The target is arylamine N-acetyltransferase from Chryseobacterium.

Target sequence: MNASDLEKYLERIHFSGIPEMNMETLKKIHQLHPKHIPFENIDPYTEKVPSLNADDVFKKLVVESRGGYCYEQNLLLSEVLKYLGFNVKLQLGRVVWGRQEDSVAAQTHLLLIVDFEDKKYVVDCGFGTATLTSPILLNEEDQQQTPNGIFKVSHRENTYILWMWKEQWLPVYRFIPEHVELIDLEISNWYLSTHPDSHFKNKLILSKVDENARYTYTDHILNIRSDDGAKESVTIENDIQLYEILFNTFGLKENAIEALKSKVRIW

Starting minibinder: MPDVTAEALAEVFKRENGKPDLSLETARERLIEVLRETGRGEELAKLSEEEIDQAARYAIALSDFDGVELIFDADAAGAR

Co-folded model of the target and the binder:
């Protein structure tokens, strides 16, 4: 990544001002990224293994105005933060969302650990609807307020668990801090994008999170969940309506629509 | 919660997507209905009333979120 690449990324996420290696910049990027670069699984849904090459990820998510799923999102964010001088470590986690915190799960989610001023932060713009929109302290077990919800990180032996508050504590993912190599990501990416039972192959999923609401498309429904508790759902009945929300809600362009045409949907 | 309950929660969630908020009573009924319709009546019979109520409350909490990596991912279904 060079200075021109950083400038294009900052424009992509509507970042104003001069980025510096400080908490203000980290928080601002973490909030703007999932607002402007949506979660989307179009490539695996259309029988394509997403590239994890840094230049390919940058081209797709920044130059071509596509989104991606957790690997692409957090690899891009990691490259940006490293270029700004942050100390960033890749971490794989076991997804337990909708299950028990100790359920059997593979290490299929990529998140980041950022060291800053002798503290460690969980950074993650790639979990989709339930993604963080702010760094949170790794070693603080009290609840932590973020722009898009209340989270906490518990520590049991060597295991860390991310929790989200929604009327009760919901487990999101767990991990044991360990060095991650790119080949570990390639294996997990190949597994999630090619396995016949992967929901990323079998369902079209789009989401974004901004300062007002969470937006999620799955199973022919666009759900809008405002932070003040308001709920709205829109049934999508045909490809034309789907393409309209790709443009209007998720900010995707004609190239995303063209990618989707390779797969026939039943309405 | 048992893994079979998690699968039923995802089906309840799918069926209730786009509908008004679930009451605890309705979520409980939907969970039982899904377990019977999908041939998991024996698994249903093993659940206590408290386990069913806990699963229903969990379904209500999840109904606001369509998470990326739901429990029916291949890695959650016993690594097949």
């Amino acid at each position: 990544m060079n200075a021109s690449d950083l400038e294009k990324y900052l424009e992509r996420i509507h970042f104003s001002g001069i980025p510096e290696m400080n908490m203000e910049t980290l928080k601002k990027i973490h909030q703007l990224h999932p607002k402007h670069i949506p979660f989307e699984n179009i490539d695996p849904y259309t029988e394509k293994v997403p590239s994890l090459n840094a230049d390919d990820v940058f081209k797709k998510l920044v130059v071509e105005s596509r989104g991606g799923y957790c690997y692409e999102q957090n690899l891009l964010l990691s490259e940006v933060l490293k270029y700004l001088g942050f100390n960033v470590k890749l971490q794989l986690g076991r997804v337990v969302w909708g299950r028990q915190e100790d359920s059997v799960a593979a290490q299929t989610h990529l998140l980041l650990i950022v060291d800053f001023e002798d503290k460690k932060y969980v950074v993650d713009c790639g979990f989709g609807t339930a993604t963080l929109t702010s760094p949170i302290l790794l070693n603080e077990e009290d609840q932590q307020q973020t722009p898009n919800g209340i989270f906490k990180v518990s520590h049991r032996e060597n295991t860390y668990i991310l929790w989200m508050w929604k009327e009760q504590w919901l487990p999101v993912y767990r991990f044991i801090p360990e060095h991650v190599e790119l080949i570990d990501l390639e294996i997990s990416n190949w597994y999630l994008s090619t396995h016949p039972d992967s929901h990323f192959k079998n369902k079209l999923i789009l989401s974004k999170v901004d300062e007002n609401a969470r937006y999620t498309y799955t199973d022919h429904i666009l759900n809008i969940r405002s932070d003040d508790g308001a709920k709205e759902s829109v049934t999508i009945e045909n490809d034309i309506q789907l393409y309209e929300i790709l443009f209007n809600t998720f900010g995707l362009k004609e190239n995303a629509i063209e990618a989707l045409k390779s797969k026939v949907r039943i309405w | 919660m048992p893994d079979v309950t998690a699968e039923a929660l995802a089906e309840v969630f799918k069926r209730e997507n786009g509908k008004p908020d679930l009451s605890l009573e309705t979520a409980r009924e939907r969970l039982i209905e899904v377990l019977r319709e999908t041939g998991r009546g024996e698994e249903l019979a093993k659940l206590s009333e408290e386990e069913i109520d806990q699963a229903a409350r969990y379904a209500i909490a999840l109904s606001d979120f369509d998470g990326v990596e739901l429990i029916f991912d291949a890695d959650a279904a016993g690594a097949r």

All structures and outcomes here are computed predictions, untested by experiment.

What does leucine in place of Phe72, in the binder's fifth helix, do?

Result: The design ranks better, and the substitution is kept. Phenylalanine only grazes the target's Asp197 and leucine only grazes its His199, so direct contacts explain little. Elsewhere, binder Asp21 gains a salt bridge to target Arg225.

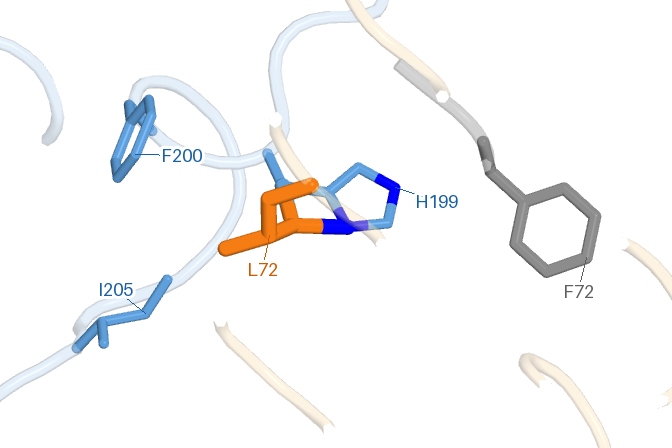
Leucine (orange) in place of Phe72 (gray, overlaid), with target His199, Phe200 and Ile205 in blue. The close-ups each come from a single predicted structure, whose polar contacts are dashed; the discussion ignores those that don't recur across predictions.

How does the binder fare with arginine in place of Glu16 and phenylalanine in place of Gly78?

Result: It ranks far worse than the best design so far. Helical Glu16 brushes target Lys231, and loop residue Gly78 has no steady partner. The variant cannot be placed reliably, leaving the cause open.

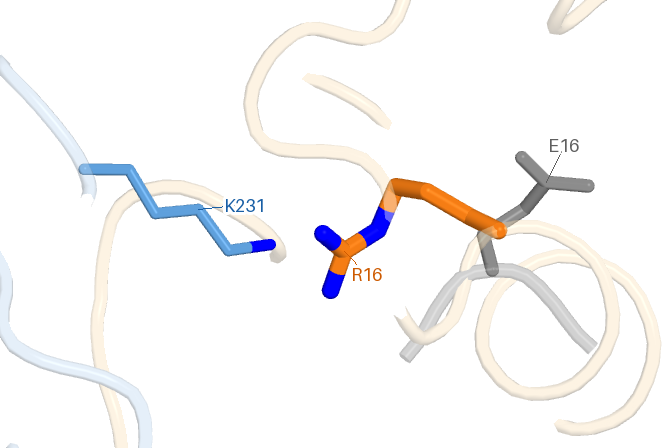
Arginine in place of Glu16, overlaid on the earlier pose near target Lys231.

What about leucine in place of Phe65 and serine in place of Asp75?

Result: The pair ranks worse. Leucine keeps the loop phenylalanine's contacts with target Trp97, Met164 and Lys166 but loses Thr129, Ala130 and Arg214, suggesting that the larger ring fits more fully. Ser75 meets target Arg99, where aspartate has no lasting contact.

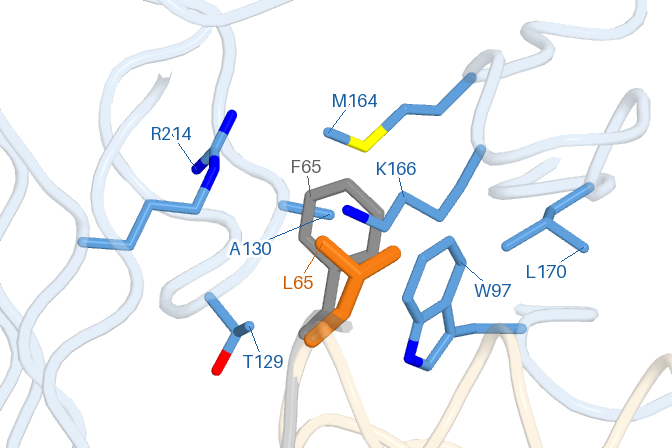
Leucine in place of Phe65, with target Trp97, Met164, Lys166 and Arg214.

What follows from arginine in place of Asn17 and alanine in place of Asp73?

Result: This step ranks better, and both substitutions stay. In a binder loop, Asn17 hydrogen-bonds to target Asn223 and the Thr218 backbone; the longer arginine bonds to the backbones of Thr216, Thr218 and Ile221. Helical position 73 trades a glancing contact with target Thr108 for packing against Trp97. The binder also shifts, and neither substitution earns sole credit.

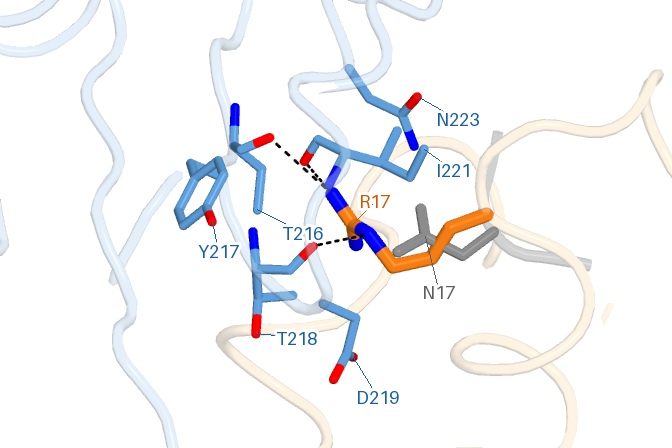
Arginine in place of Asn17, with target Thr216, Thr218 and Ile221.

How do asparagine in place of Tyr58 and tyrosine in place of Ile71 perform?

Result: Together they rank better and are carried forward. In the fourth helix, position 58 gives up target Gly98, Arg99 and Leu170 for a hydrogen bond to Gln168. Tyr71 retains isoleucine's packing against target His199, Phe200 and Ile205, adds Lys203 and hydrogen-bonds to Asp219. A ring with a polar tip may suit this mixed surface.

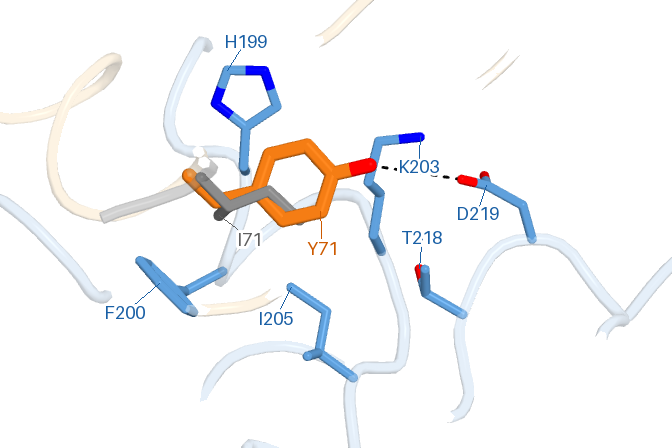
Tyrosine in place of Ile71, with target His199, Phe200, Lys203 and Asp219.

What happens with isoleucine in place of Arg30 and leucine in place of Ala59?

Result: The variant ranks worse. Neither helical position contacts the target steadily, before or after. The effect may be indirect, as binder Asp3 loses its bonds to target Arg99 and Ser103.

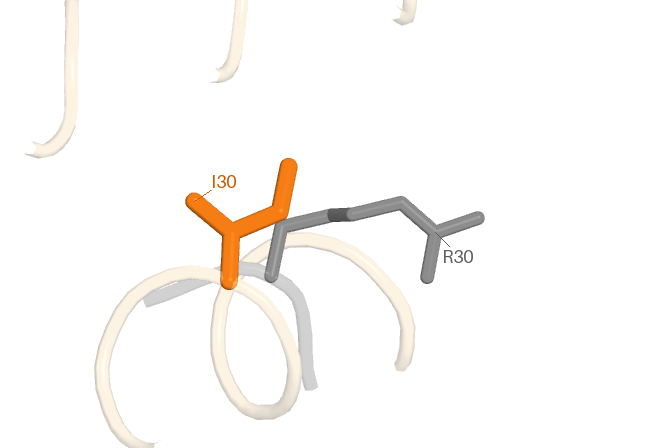
Isoleucine in place of Arg30, overlaid, with no target residue nearby.

And glycine in place of Glu7, with leucine in place of Arg80?

Result: These rank far worse, with no dependable pose. Glu7 hydrogen-bonds to target His199, and the terminal Arg80 to the backbone of target Asp197. Neither replacement has a side chain able to do this, and glycine may also loosen the first helix.

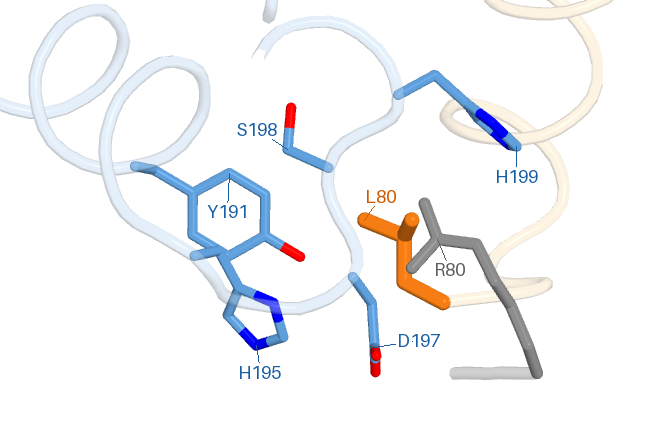
Leucine in place of Arg80, with target Asp197, Ser198 and His199.

Where do isoleucine in place of Arg30 and alanine in place of Val68 leave the design?

Result: It ranks worse. Position 30 still has no steady partner. In the fifth helix, valine rests against target Phe39 and Gly128, while the smaller alanine reaches only Phe39, possibly leaving a gap.

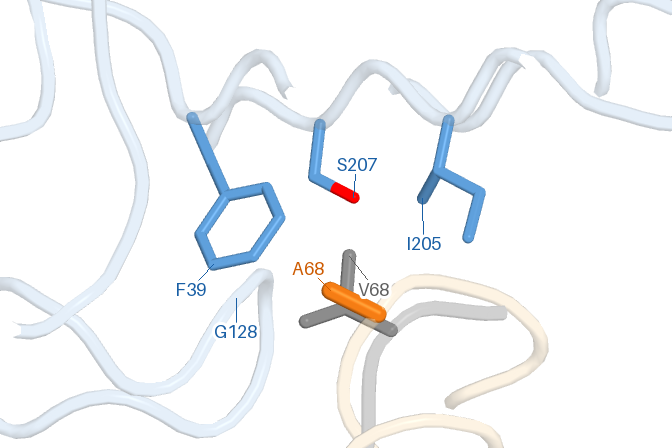
Alanine in place of Val68, with target Phe39 and Gly128.

What comes of methionine in place of Leu9 and alanine in place of Val68?

Result: This combination ranks far worse, and its placement is uncertain. Leu9, in the first helix, lies against target Gly98, so disturbing it along with Val68 may weaken two nonpolar contacts at once.

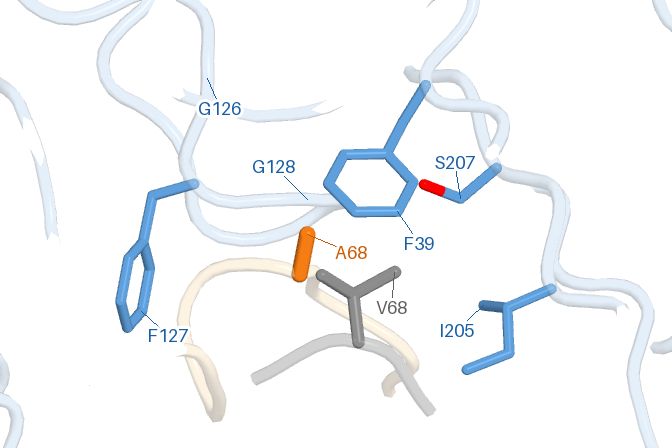
Alanine in place of Val68, overlaid on the earlier pose near target Phe39 and Gly128.

How do glutamate in place of Asp21 and asparagine in place of Glu69 compare with the best design so far?

Result: They rank worse. Despite keeping its charge, loop position 21 loses salt bridges to target Arg225 and Lys231. Glu69 hydrogen-bonds to target Thr129 and the Ala130 backbone, whereas the shorter, neutral asparagine bonds to the Phe127 backbone. Reach may matter at both sites.

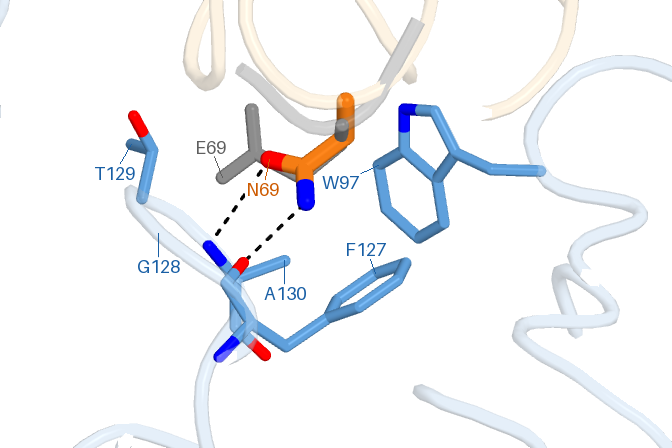
Asparagine in place of Glu69, with target Trp97, Phe127, Thr129 and Ala130.

What is the effect of histidine in place of Arg17 and arginine in place of Asn58?

Result: The design ranks far worse. Histidine keeps the hydrogen bond to the target's Thr218 backbone but loses those to Thr216 and Ile221, perhaps for lack of arginine's length and donor groups. Position 58 switches from target Gln168 to the Arg99 backbone and may share the blame.

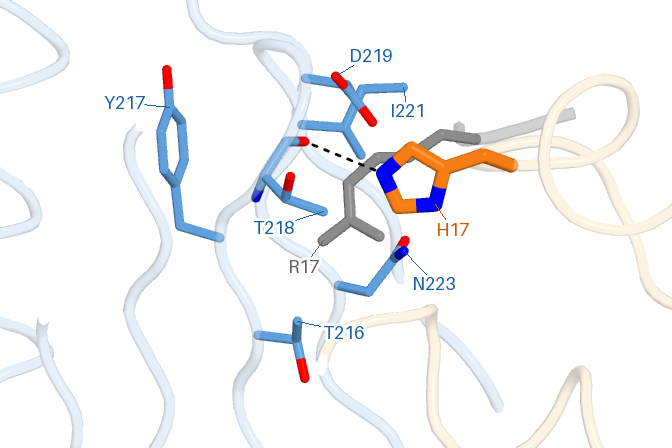
Histidine in place of Arg17, with target Thr216, Thr218 and Ile221.

What if the binder has asparagine in place of Ala61 and alanine in place of Leu72?

Result: It ranks far worse and finds no reliable position. Helical Ala61 only skims target Lys166, Gln168 and Leu170. Leu72 by now nestles against target Val95, Phe127 and Phe200, a hydrophobic patch that alanine is probably too small to cover.

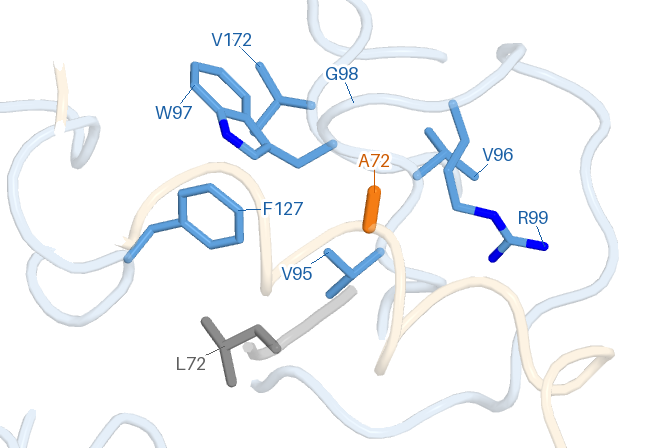
Alanine in place of Leu72, overlaid on the earlier pose near target Val95 and Phe127.

How about serine in place of Glu7 and glutamine in place of Asp75?

Result: This step ranks far worse. Serine loses the hydrogen bond to target His199. Asp75 at this stage bonds to target Tyr191, Ser198 and His199 and touches Leu192 and Phe200, while glutamine merely rests against Ser198. The short carboxylate seems suited to that network.

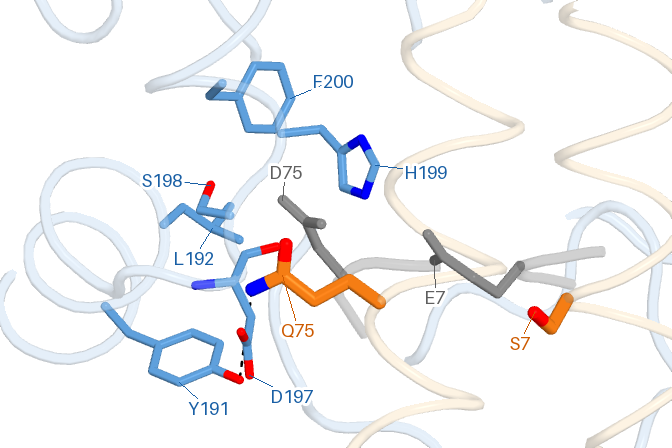
Glutamine in place of Asp75 and serine in place of Glu7, with target Ser198, His199 and Phe200.

What does alanine in place of Val68 do alone?

Result: It ranks far worse, with no trustworthy pose. This isolates valine, whose packing against target Phe39 and Gly128 probably helps seat the helix. The contacts do not explain the milder setback when Ile30 accompanies it.

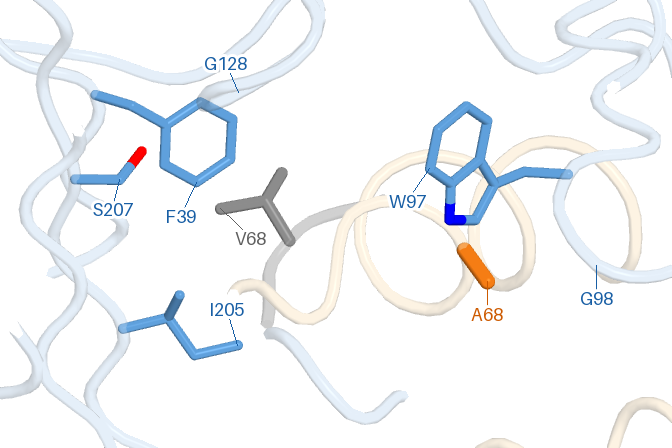
Alanine in place of Val68, overlaid on the earlier pose near target Phe39, Trp97 and Gly128.

What do lysine in place of Asp66 and isoleucine in place of Leu72 bring?

Result: The pair ranks far worse, and its pose is unresolved. Asp66 hydrogen-bonds to target Asn223 from a loop, and reversing its charge may be unfavorable near the target's basic residues. Isoleucine branches closer to the backbone and may fit leucine's hydrophobic patch poorly.

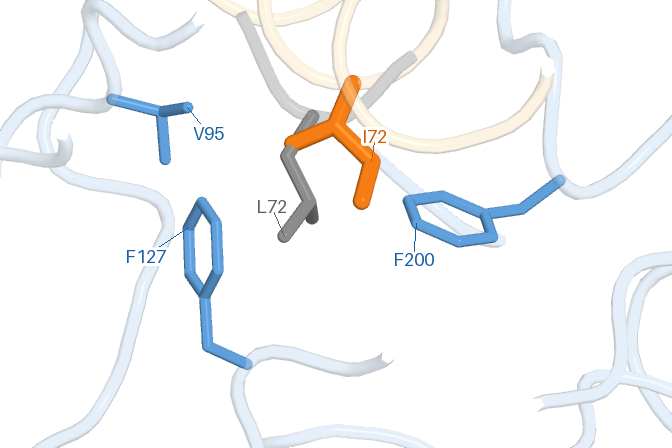
Isoleucine in place of Leu72, with target Val95, Phe127 and Phe200.

How does alanine in place of Gly78 fare?

Result: The variant ranks far worse and cannot be positioned with confidence. Glycine's faint contact with target Tyr191 hardly explains this. The loop may need glycine's flexibility or lack room for a side chain, which would also fit the earlier phenylalanine result.

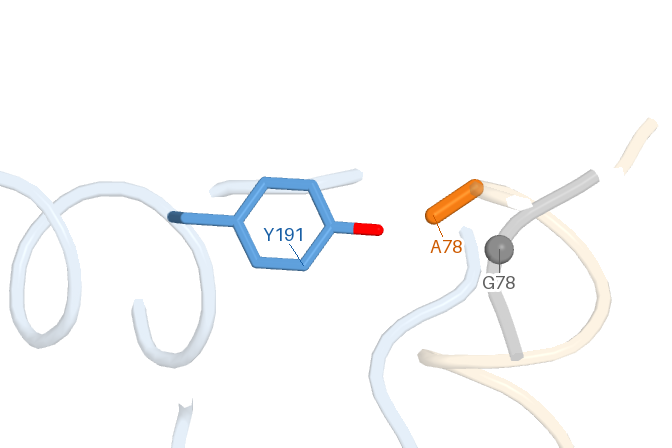
Alanine in place of Gly78, overlaid on the earlier pose near target Tyr191.

The best design overall comes from the fifth step and carries Arg17, Asn58, Tyr71, Leu72 and Ala73. It ranks far better than the start, with a confidently predicted interface.

Final sequence: MPDVTAEALAEVFKRERGKPDLSLETARERLIEVLRETGRGEELAKLSEEEIDQAARNAIALSDFDGVELYLAADAAGAR

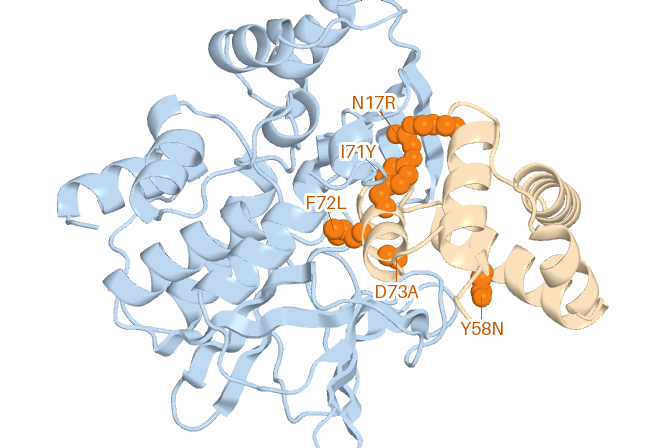
The final complex, with the target pale blue, the binder pale orange and substituted side chains as orange spheres.

Against this target, the predictions favor a binder whose fifth helix combines close packing with well-placed hydrogen bonds. Its nonpolar Val68 meets target Phe39 and Gly128, its Leu72 covers target Val95, Phe127 and Phe200, and its Tyr71 offers a ring to target Phe200 and a hydrogen bond to Asp219. The binder's small Ala73 and aromatic Phe65 lie against target Trp97, while its acidic Glu69 and Asp75 bond around target Thr129 and His199, respectively.

In the binder's loops, the predictions favor a long hydrogen-bond donor at 17, aspartate at 21 and 66, and glycine at 78. They most clearly disfavor shrinking Val68 or enlarging Gly78. Paired substitutions also argue, less directly, against reshaping Phe65 or Leu72 and against removing the hydrogen bonds of binder Glu7, Arg17, Glu69, Asp75 and Arg80.